# Mutating an antibody Fv against a DUF3906 family protein

The target was a DUF3906 family protein from Bacillales.

Target sequence: MIHQYELNFSVMYSGKVTGSQSTIIPASSLEEANEKLQSEVKRRLGKCSIKVNAASLCVSEDSRYRVGLK

Starting Fv, with heavy (H:) and light (L:) chains each numbered sequentially and target residues left unprefixed: VH: EVQLVESGGGVVQPGGSLRLSCAASGFTSRDFYMSWIRQAPGKGLEWVSGIIWILDISYYRDSVKGRFTISRDNSRKTLYLQMNSLRAEDTAVYYCAREKFIASDADYDQYWGQGTTVTVSS VL: DIVMTQTPLSLPVTPGEPASISCRSNQDVLDSLGDTYLEWYLQKPGQSPRLLIYKASNRASGVPDRFSGSGAGTDFTLRISRVEAEDVGVYYCMQDLQPPYTFGQGTKVDIK

Backbone model:
């Protein structure tokens, strides 16, 4: 079953850290959503670090449940 | 309808500068990539530079790094390419292109502009 | 840099017959999640490039089913099952696994 996860994240690239940004990722689990985010940003930038600050499960257009980060 | 329109091309001497623009319309999301791709006369396609729009992070092929700067303006929905220290080998048609940031198979879309011509000659 | 090599560079075709274009990379274009980042483009005369195939084998929206992509690892093929006159142009393969993203040299497809 595919869910919508909202991940809030920052990226360190070339010695600089971006501000926090949020994006919605379709995935079957939080772990998959994180893997998709990591893979996609690294594919574009190469060497970088992605920190996920918070994650939420989208249950409606306006409704979110904070979910666990390991 | 989603559209990309490039502008700012022209004729310039070696060592000169140009600023290209790519105006985007019909888009509502900020979750996308944009790129500049060029094509020298009678030659193939060459990727030049890209930006992760939501992060405002840019990346470049080595031959333009330090000379070209990609940037964006969220309010105008416009991508820019500042080209400095231009060389004859930079002569090309320059295209902008857009892709979704994290696409599923159902919404894997790609858009291209019509191109703008840059000529670097003595 | 990942180098993409296309063969042939020129492909005269007869309408109604099949055609194939080969693309070879000097290293895998497969990511750690199992996705192959190999795309095919068509640039018709006087036009911007158009995406035909993404992730080696998926047709882009609006692309006729006579176009198919196949291959894995470092060897990829674009096949046109029955060539039509509107298919003339230059075909490019491209890897977008890692920057700099790179295109093949192009294959010019023309009617005999």

All structures and binding effects described here came from computation, not from experiment.

## 1. L:L97→R

L:L97→R left predicted affinity about the same. Leucine and arginine alike only grazed R43, so the added charge in CDR-L3 had little to act on. The H:R30 hydrogen bond to Q21 disappeared without evident cost, and the starting design remained the current lead.

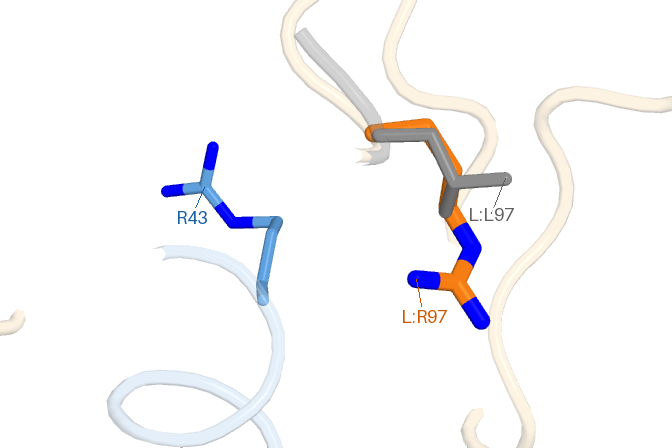
L:L97→R near R43, with the old side chain gray, the new one orange and target residues blue. In every panel, a dashed line is a polar contact in that particular model; only those that persist from model to model count as bonds in the text.

## 2. L:L33→F/L:Y101→E

With L:L33→F/L:Y101→E, predicted affinity held steady. Phenylalanine rested against E35 and S39 of the target helix, as leucine had, while L:E101 replaced aromatic packing on R44 with a salt bridge. That may have been an even trade, since burying a charge costs hydration. Neither mutation was kept.

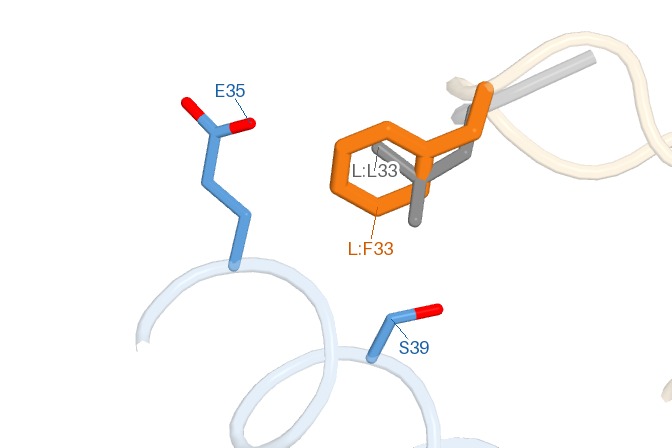
L:L33→F beside E35 and S39.

## 3. H:F101→L

H:F101→L raised predicted affinity and became the current lead. The CDR-H3 phenylalanine had packed against F9, T23, L37 and V41. Leucine instead lay against R44, and the backbones of both H:K100 and H:L101 hydrogen-bonded to that arginine. H:I52 reached V41, and L:Y37 replaced H:Y33 as a hydrogen-bond partner of E40. The smaller side chain probably let the loop settle around R44.

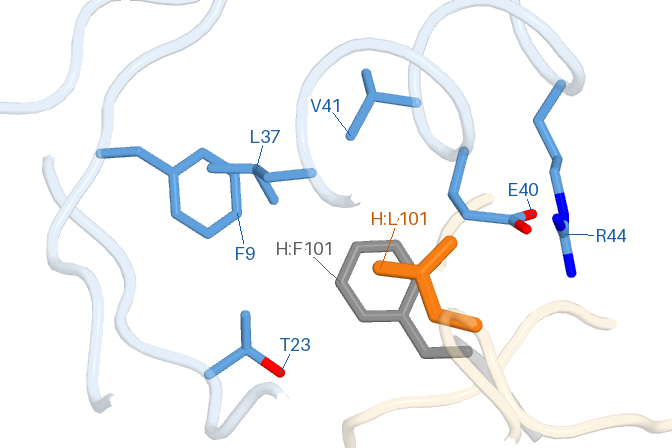
H:F101→L with F9, T23, L37, E40, V41 and R44.

## 4. H:S58→A/H:L101→F

Predicted affinity fell with H:S58→A/H:L101→F, and the candidate was dropped. Phenylalanine returned to its hydrophobic patch, but the CDR-H3 backbone bonds to R44 vanished, as did H:I52 packing on V41. H:58 barely met the target in either form. Because this reversed the previous gain, phenylalanine was the likelier cause.

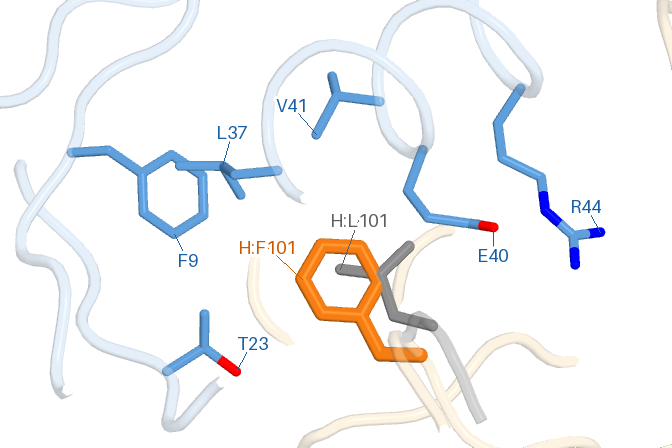
H:L101→F with F9, T23, L37, E40, V41 and R44.

## 5. H:Y59→I/L:P99→S

H:Y59→I/L:P99→S made little difference to predicted affinity and was not adopted. Isoleucine preserved the tyrosine's contact with L45, whereas serine gave up proline's packing on R44, L45 and G46. The CDR-H3 backbone also released R44. A new L:Y101 hydrogen bond to R44, with heavy-chain packing on E40 and K36, may have compensated.

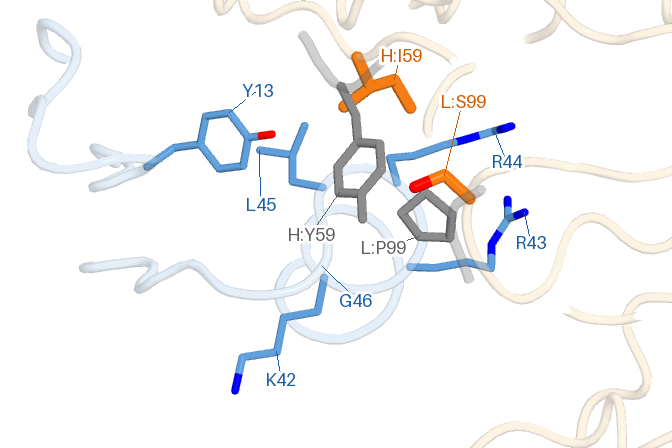
L:P99→S and H:Y59→I with Y13 and the stretch from K42 to G46.

## 6. H:L101→E/L:Q98→D

H:L101→E/L:Q98→D lowered predicted affinity, so both were discarded. Although an acid might seem suited to R44, H:E101 found no stable partner, and the backbone bonds from H:100 and H:101 were lost. Repulsion from nearby E40 could explain this. L:98 stayed at the fringe of R43, and a new H:D105 salt bridge to K36 did not offset the losses.

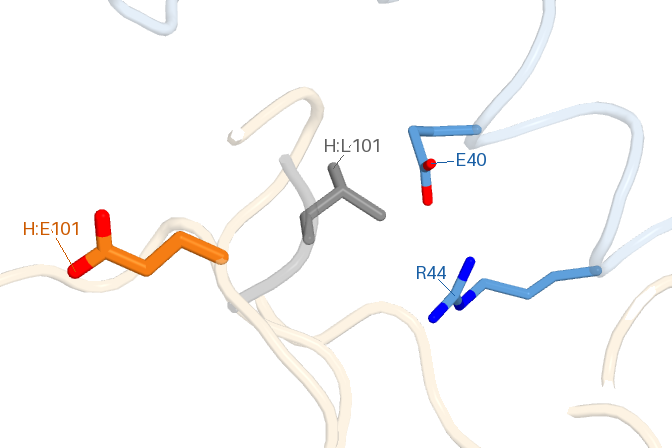
H:L101→E near E40 and R44.

## 7. L:Y37→H

After L:Y37→H, predicted affinity was essentially unchanged, as was the current lead. Histidine still packed on R43 but lacked the tyrosine's hydrogen bond to E40. A ring against the arginine therefore seemed to matter more than the hydroxyl at this CDR-L1 position.

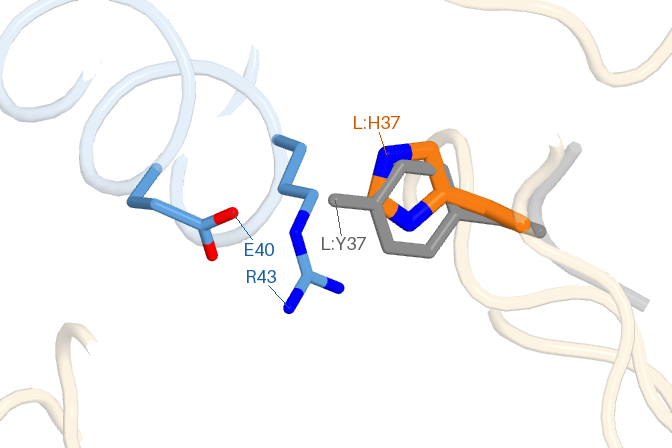
L:Y37→H beside E40 and R43.

## 8. L:D31→G/L:P99→H

L:D31→G/L:P99→H caused a large fall in predicted affinity and was rejected. Glycine removed the hydrogen bond to S39. Histidine bonded to the R44 backbone but lost proline's contacts with L45 and G46. Across the interface, H:I57 left V11 and T18, and H:I52 left V41. The Fv may have shifted, though either mutation could have been responsible.

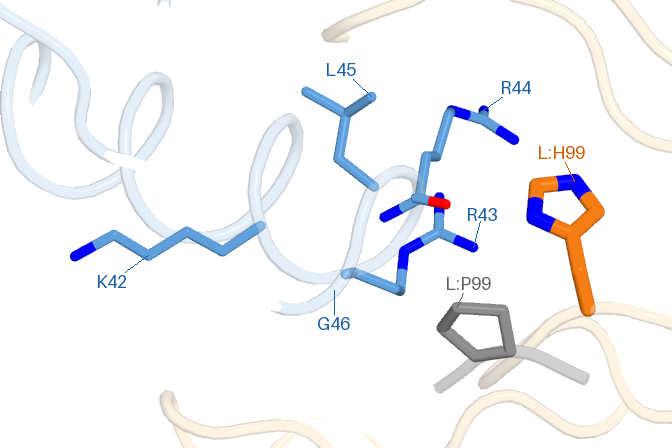
L:P99→H with K42, R43, R44, L45 and G46.

## 9. H:D56→G/H:I57→L/L:Y37→W

Predicted affinity rose with H:D56→G/H:I57→L/L:Y37→W, making this candidate the current lead. H:56 had no lasting contact before or after, and leucine covered the same V11, Y13, T18 and L45 patch as isoleucine. Tryptophan kept the packing on R43 without bonding to E40. H:I102 and L:L33 reached K36, while H:L101 moved from R44 to E40 and the loop's backbone bonds to R44 lapsed.

The contacts did not clearly explain the gain. Glycine might have eased the CDR-H2 turn, or the broader ring might have suited R43, but no mutation was tested alone.

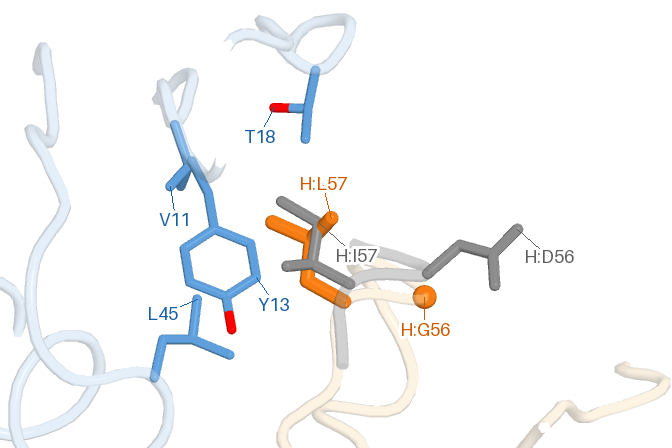
H:I57→L and H:D56→G with V11, Y13, T18 and L45.

## 10. H:A103→S

H:A103→S had no appreciable effect on predicted affinity and was not retained. Neither residue made steady contact from this part of CDR-H3, so the hydroxyl had no target partner.

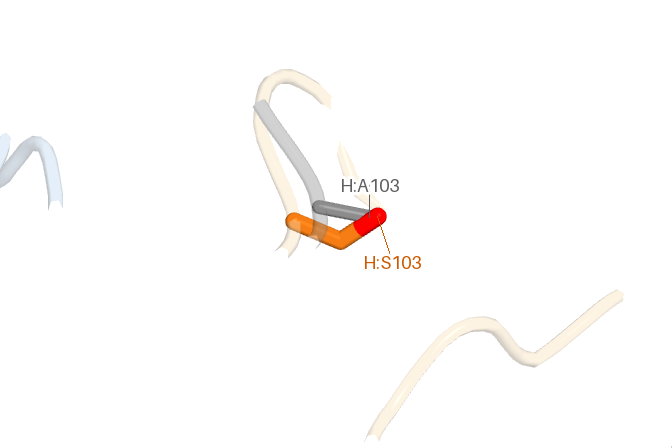
H:A103→S, with no target residue close enough to be drawn.

## 11. L:L97→R

Repeated on the current lead, L:L97→R again left predicted affinity level and was set aside. The position still only brushed R43. L:Y101 gained a hydrogen bond to R44, with no evident benefit.

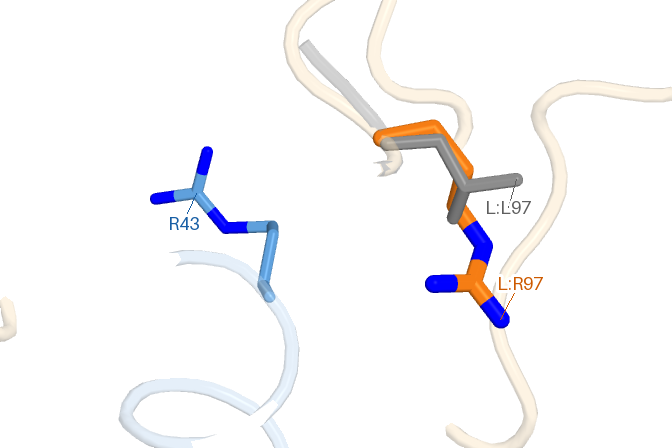
L:L97→R near R43.

## 12. H:L57→V/L:L33→M/L:P99→F

With H:L57→V/L:L33→M/L:P99→F, predicted affinity fell sharply, and none was kept. The shorter valine held Y13 and L45 but no longer reached V11 or T18. Methionine lost K36, and phenylalanine retained R44 but lost G46. Blame could not be assigned, although candidate 8 had also combined a bulky ring at L:99 with a retreat of H:57.

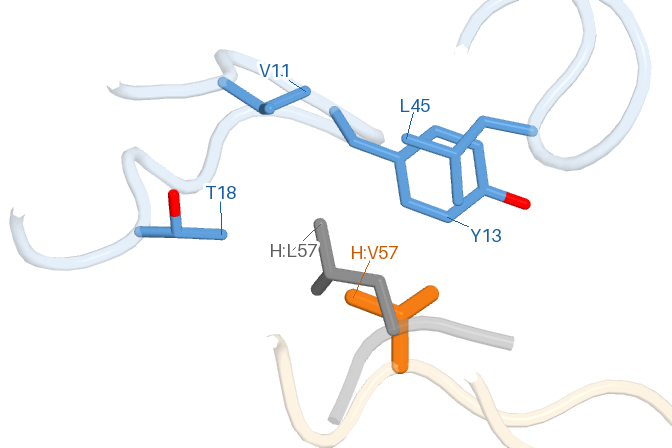
H:L57→V with V11, Y13, T18 and L45.

## 13. H:S58→A/H:S104→D

Predicted affinity barely moved with H:S58→A/H:S104→D, so the current lead stood. H:58 now bonded to Y13 through its backbone, which alanine could do as well as serine. Aspartate turned a glancing contact with P26 into packing, without an overall gain.

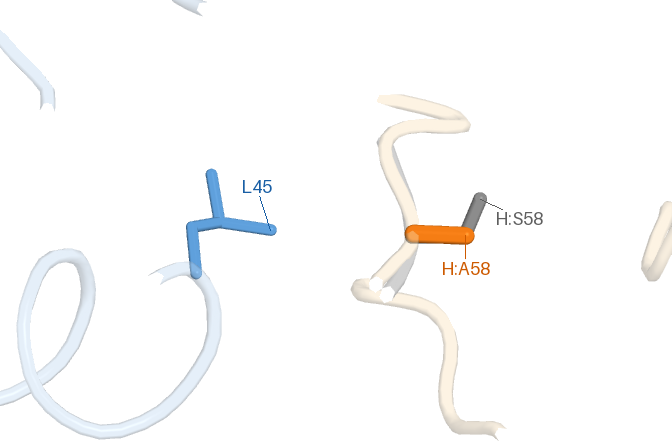
H:S58→A near L45.

## 14. H:K100→P/H:L101→F/H:D105→V

H:K100→P/H:L101→F/H:D105→V produced no clear change in predicted affinity and was not carried forward. Lysine had only skimmed R44, whereas proline's backbone hydrogen-bonded to it. Phenylalanine added V41 to leucine's E40 contact, H:105 remained unengaged, and H:I102 lost K36. Phenylalanine was thus tolerated in this altered loop, though gains and losses may have cancelled.

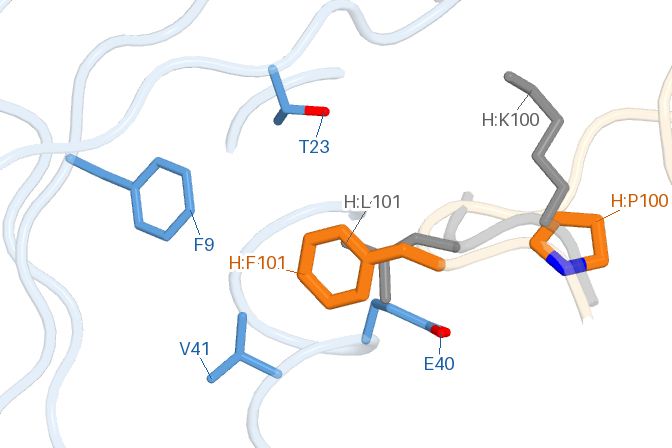
H:L101→F and H:K100→P with F9, T23, E40 and V41.

## 15. H:K100→P/H:A103→S

H:K100→P/H:A103→S increased predicted affinity and became the current lead. Proline again bonded to R44 through its backbone. Serine, where alanine had made no steady contact, engaged E40 through both backbone and side chain. H:L101 regained its backbone bond to R44, H:E99 gained a salt bridge to R43 and L:D31 bonded to S39, while some packing on K36, L37 and E40 was lost.

Serine alone had done nothing in candidate 10. Proline, which restricts backbone motion, may have shaped the loop so that the hydroxyl could reach E40.

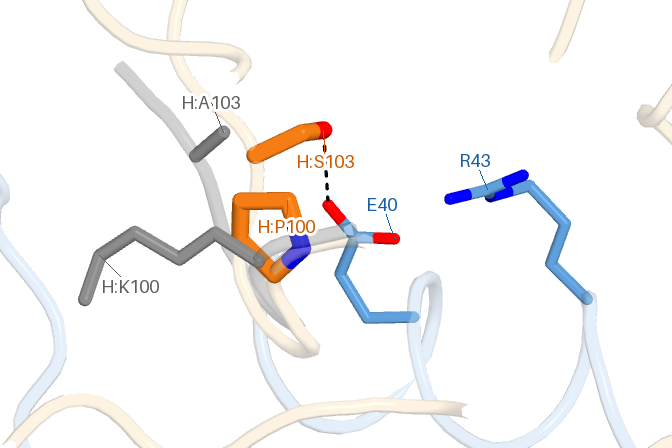
H:A103→S and H:K100→P with E40 and R43.

## 16. H:L57→H

A steep fall in predicted affinity followed H:L57→H, which was discarded. Like valine, histidine kept Y13 and L45 but lost V11 and T18. H:I54 also left F9, and H:D31 lost its bond to T23. This single mutation isolated the importance of H:57, where a flat, polar ring probably fitted the largely hydrophobic patch poorly.

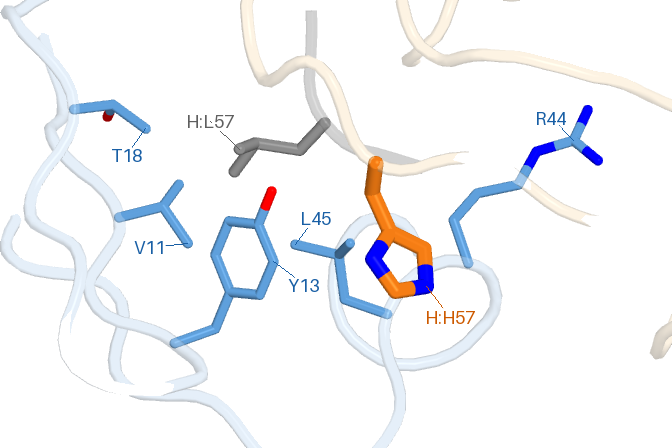
H:L57→H with V11, Y13, T18, R44 and L45.

## 17. L:P99→D

L:P99→D reduced predicted affinity and was not kept. Proline had packed against R44, L45 and G46 at the helix end, whereas aspartate only grazed R43 and R44, forming no salt bridge. H:E99 lost R43, H:S58 lost Y13 and H:I52 lost V41. Serine had also shed this packing in candidate 5 without a net penalty, so the unpaired charge or the wider disruption may have mattered more.

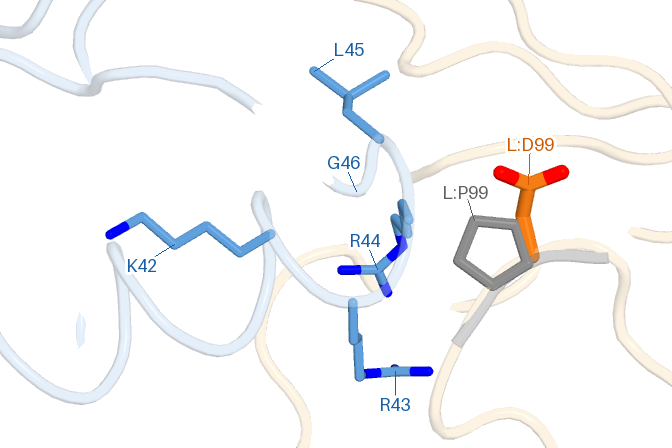
L:P99→D with K42, R43, R44, L45 and G46.

## The resulting design

Candidate 15 was the best overall, with a confidently modelled interface and far higher predicted affinity than the start. It carried H:D56→G/H:I57→L/H:K100→P/H:F101→L/H:A103→S/L:Y37→W.

Final sequence: VH: EVQLVESGGGVVQPGGSLRLSCAASGFTSRDFYMSWIRQAPGKGLEWVSGIIWILGLSYYRDSVKGRFTISRDNSRKTLYLQMNSLRAEDTAVYYCAREPLISSDADYDQYWGQGTTVTVSS VL: DIVMTQTPLSLPVTPGEPASISCRSNQDVLDSLGDTWLEWYLQKPGQSPRLLIYKASNRASGVPDRFSGSGAGTDFTLRISRVEAEDVGVYYCMQDLQPPYTFGQGTKVDIK

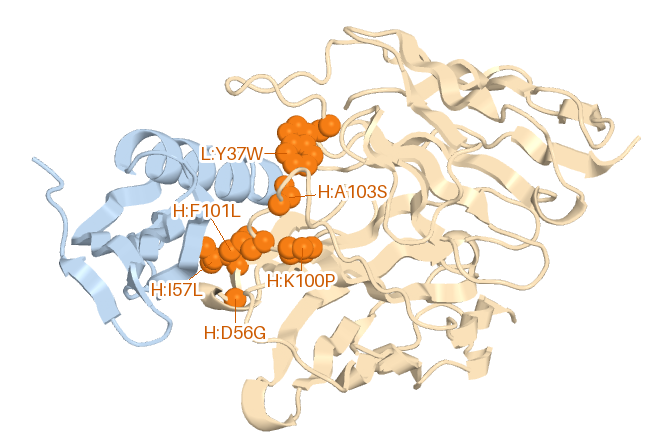
The whole final complex, with the target pale blue, the binder pale orange and side chains differing from the start as orange spheres.

## What the predictions favored

On the target helix, the predictions favored surrounding R43 and R44 with acids, rings and backbone groups. H:E99 paired with both arginines and L:D96 with R43, while L:W37 and H:Y33 supplied aromatic packing. In CDR-H3, proline at H:100 and leucine at H:101 presented their backbones to R44, and serine at H:103 reached E40 when accompanied by that proline.

The neighboring hydrophobic surface favored aliphatic side chains in CDR-H2. H:I52 covered V41 and L45, H:I54 and H:L55 covered F9, and H:57 did best as leucine or isoleucine, spanning V11, Y13, T18 and L45. Compact proline suited the helix end at L:99.

The predictions argued against histidine at H:57 and aspartate at L:99. With less certainty, because other mutations accompanied them, they also disfavored valine at H:57, bulky rings at L:99, glycine at L:31 and glutamate at H:101. Adding an acid near the arginines was not enough to raise predicted affinity, and every large fall came with H:57 losing both V11 and T18.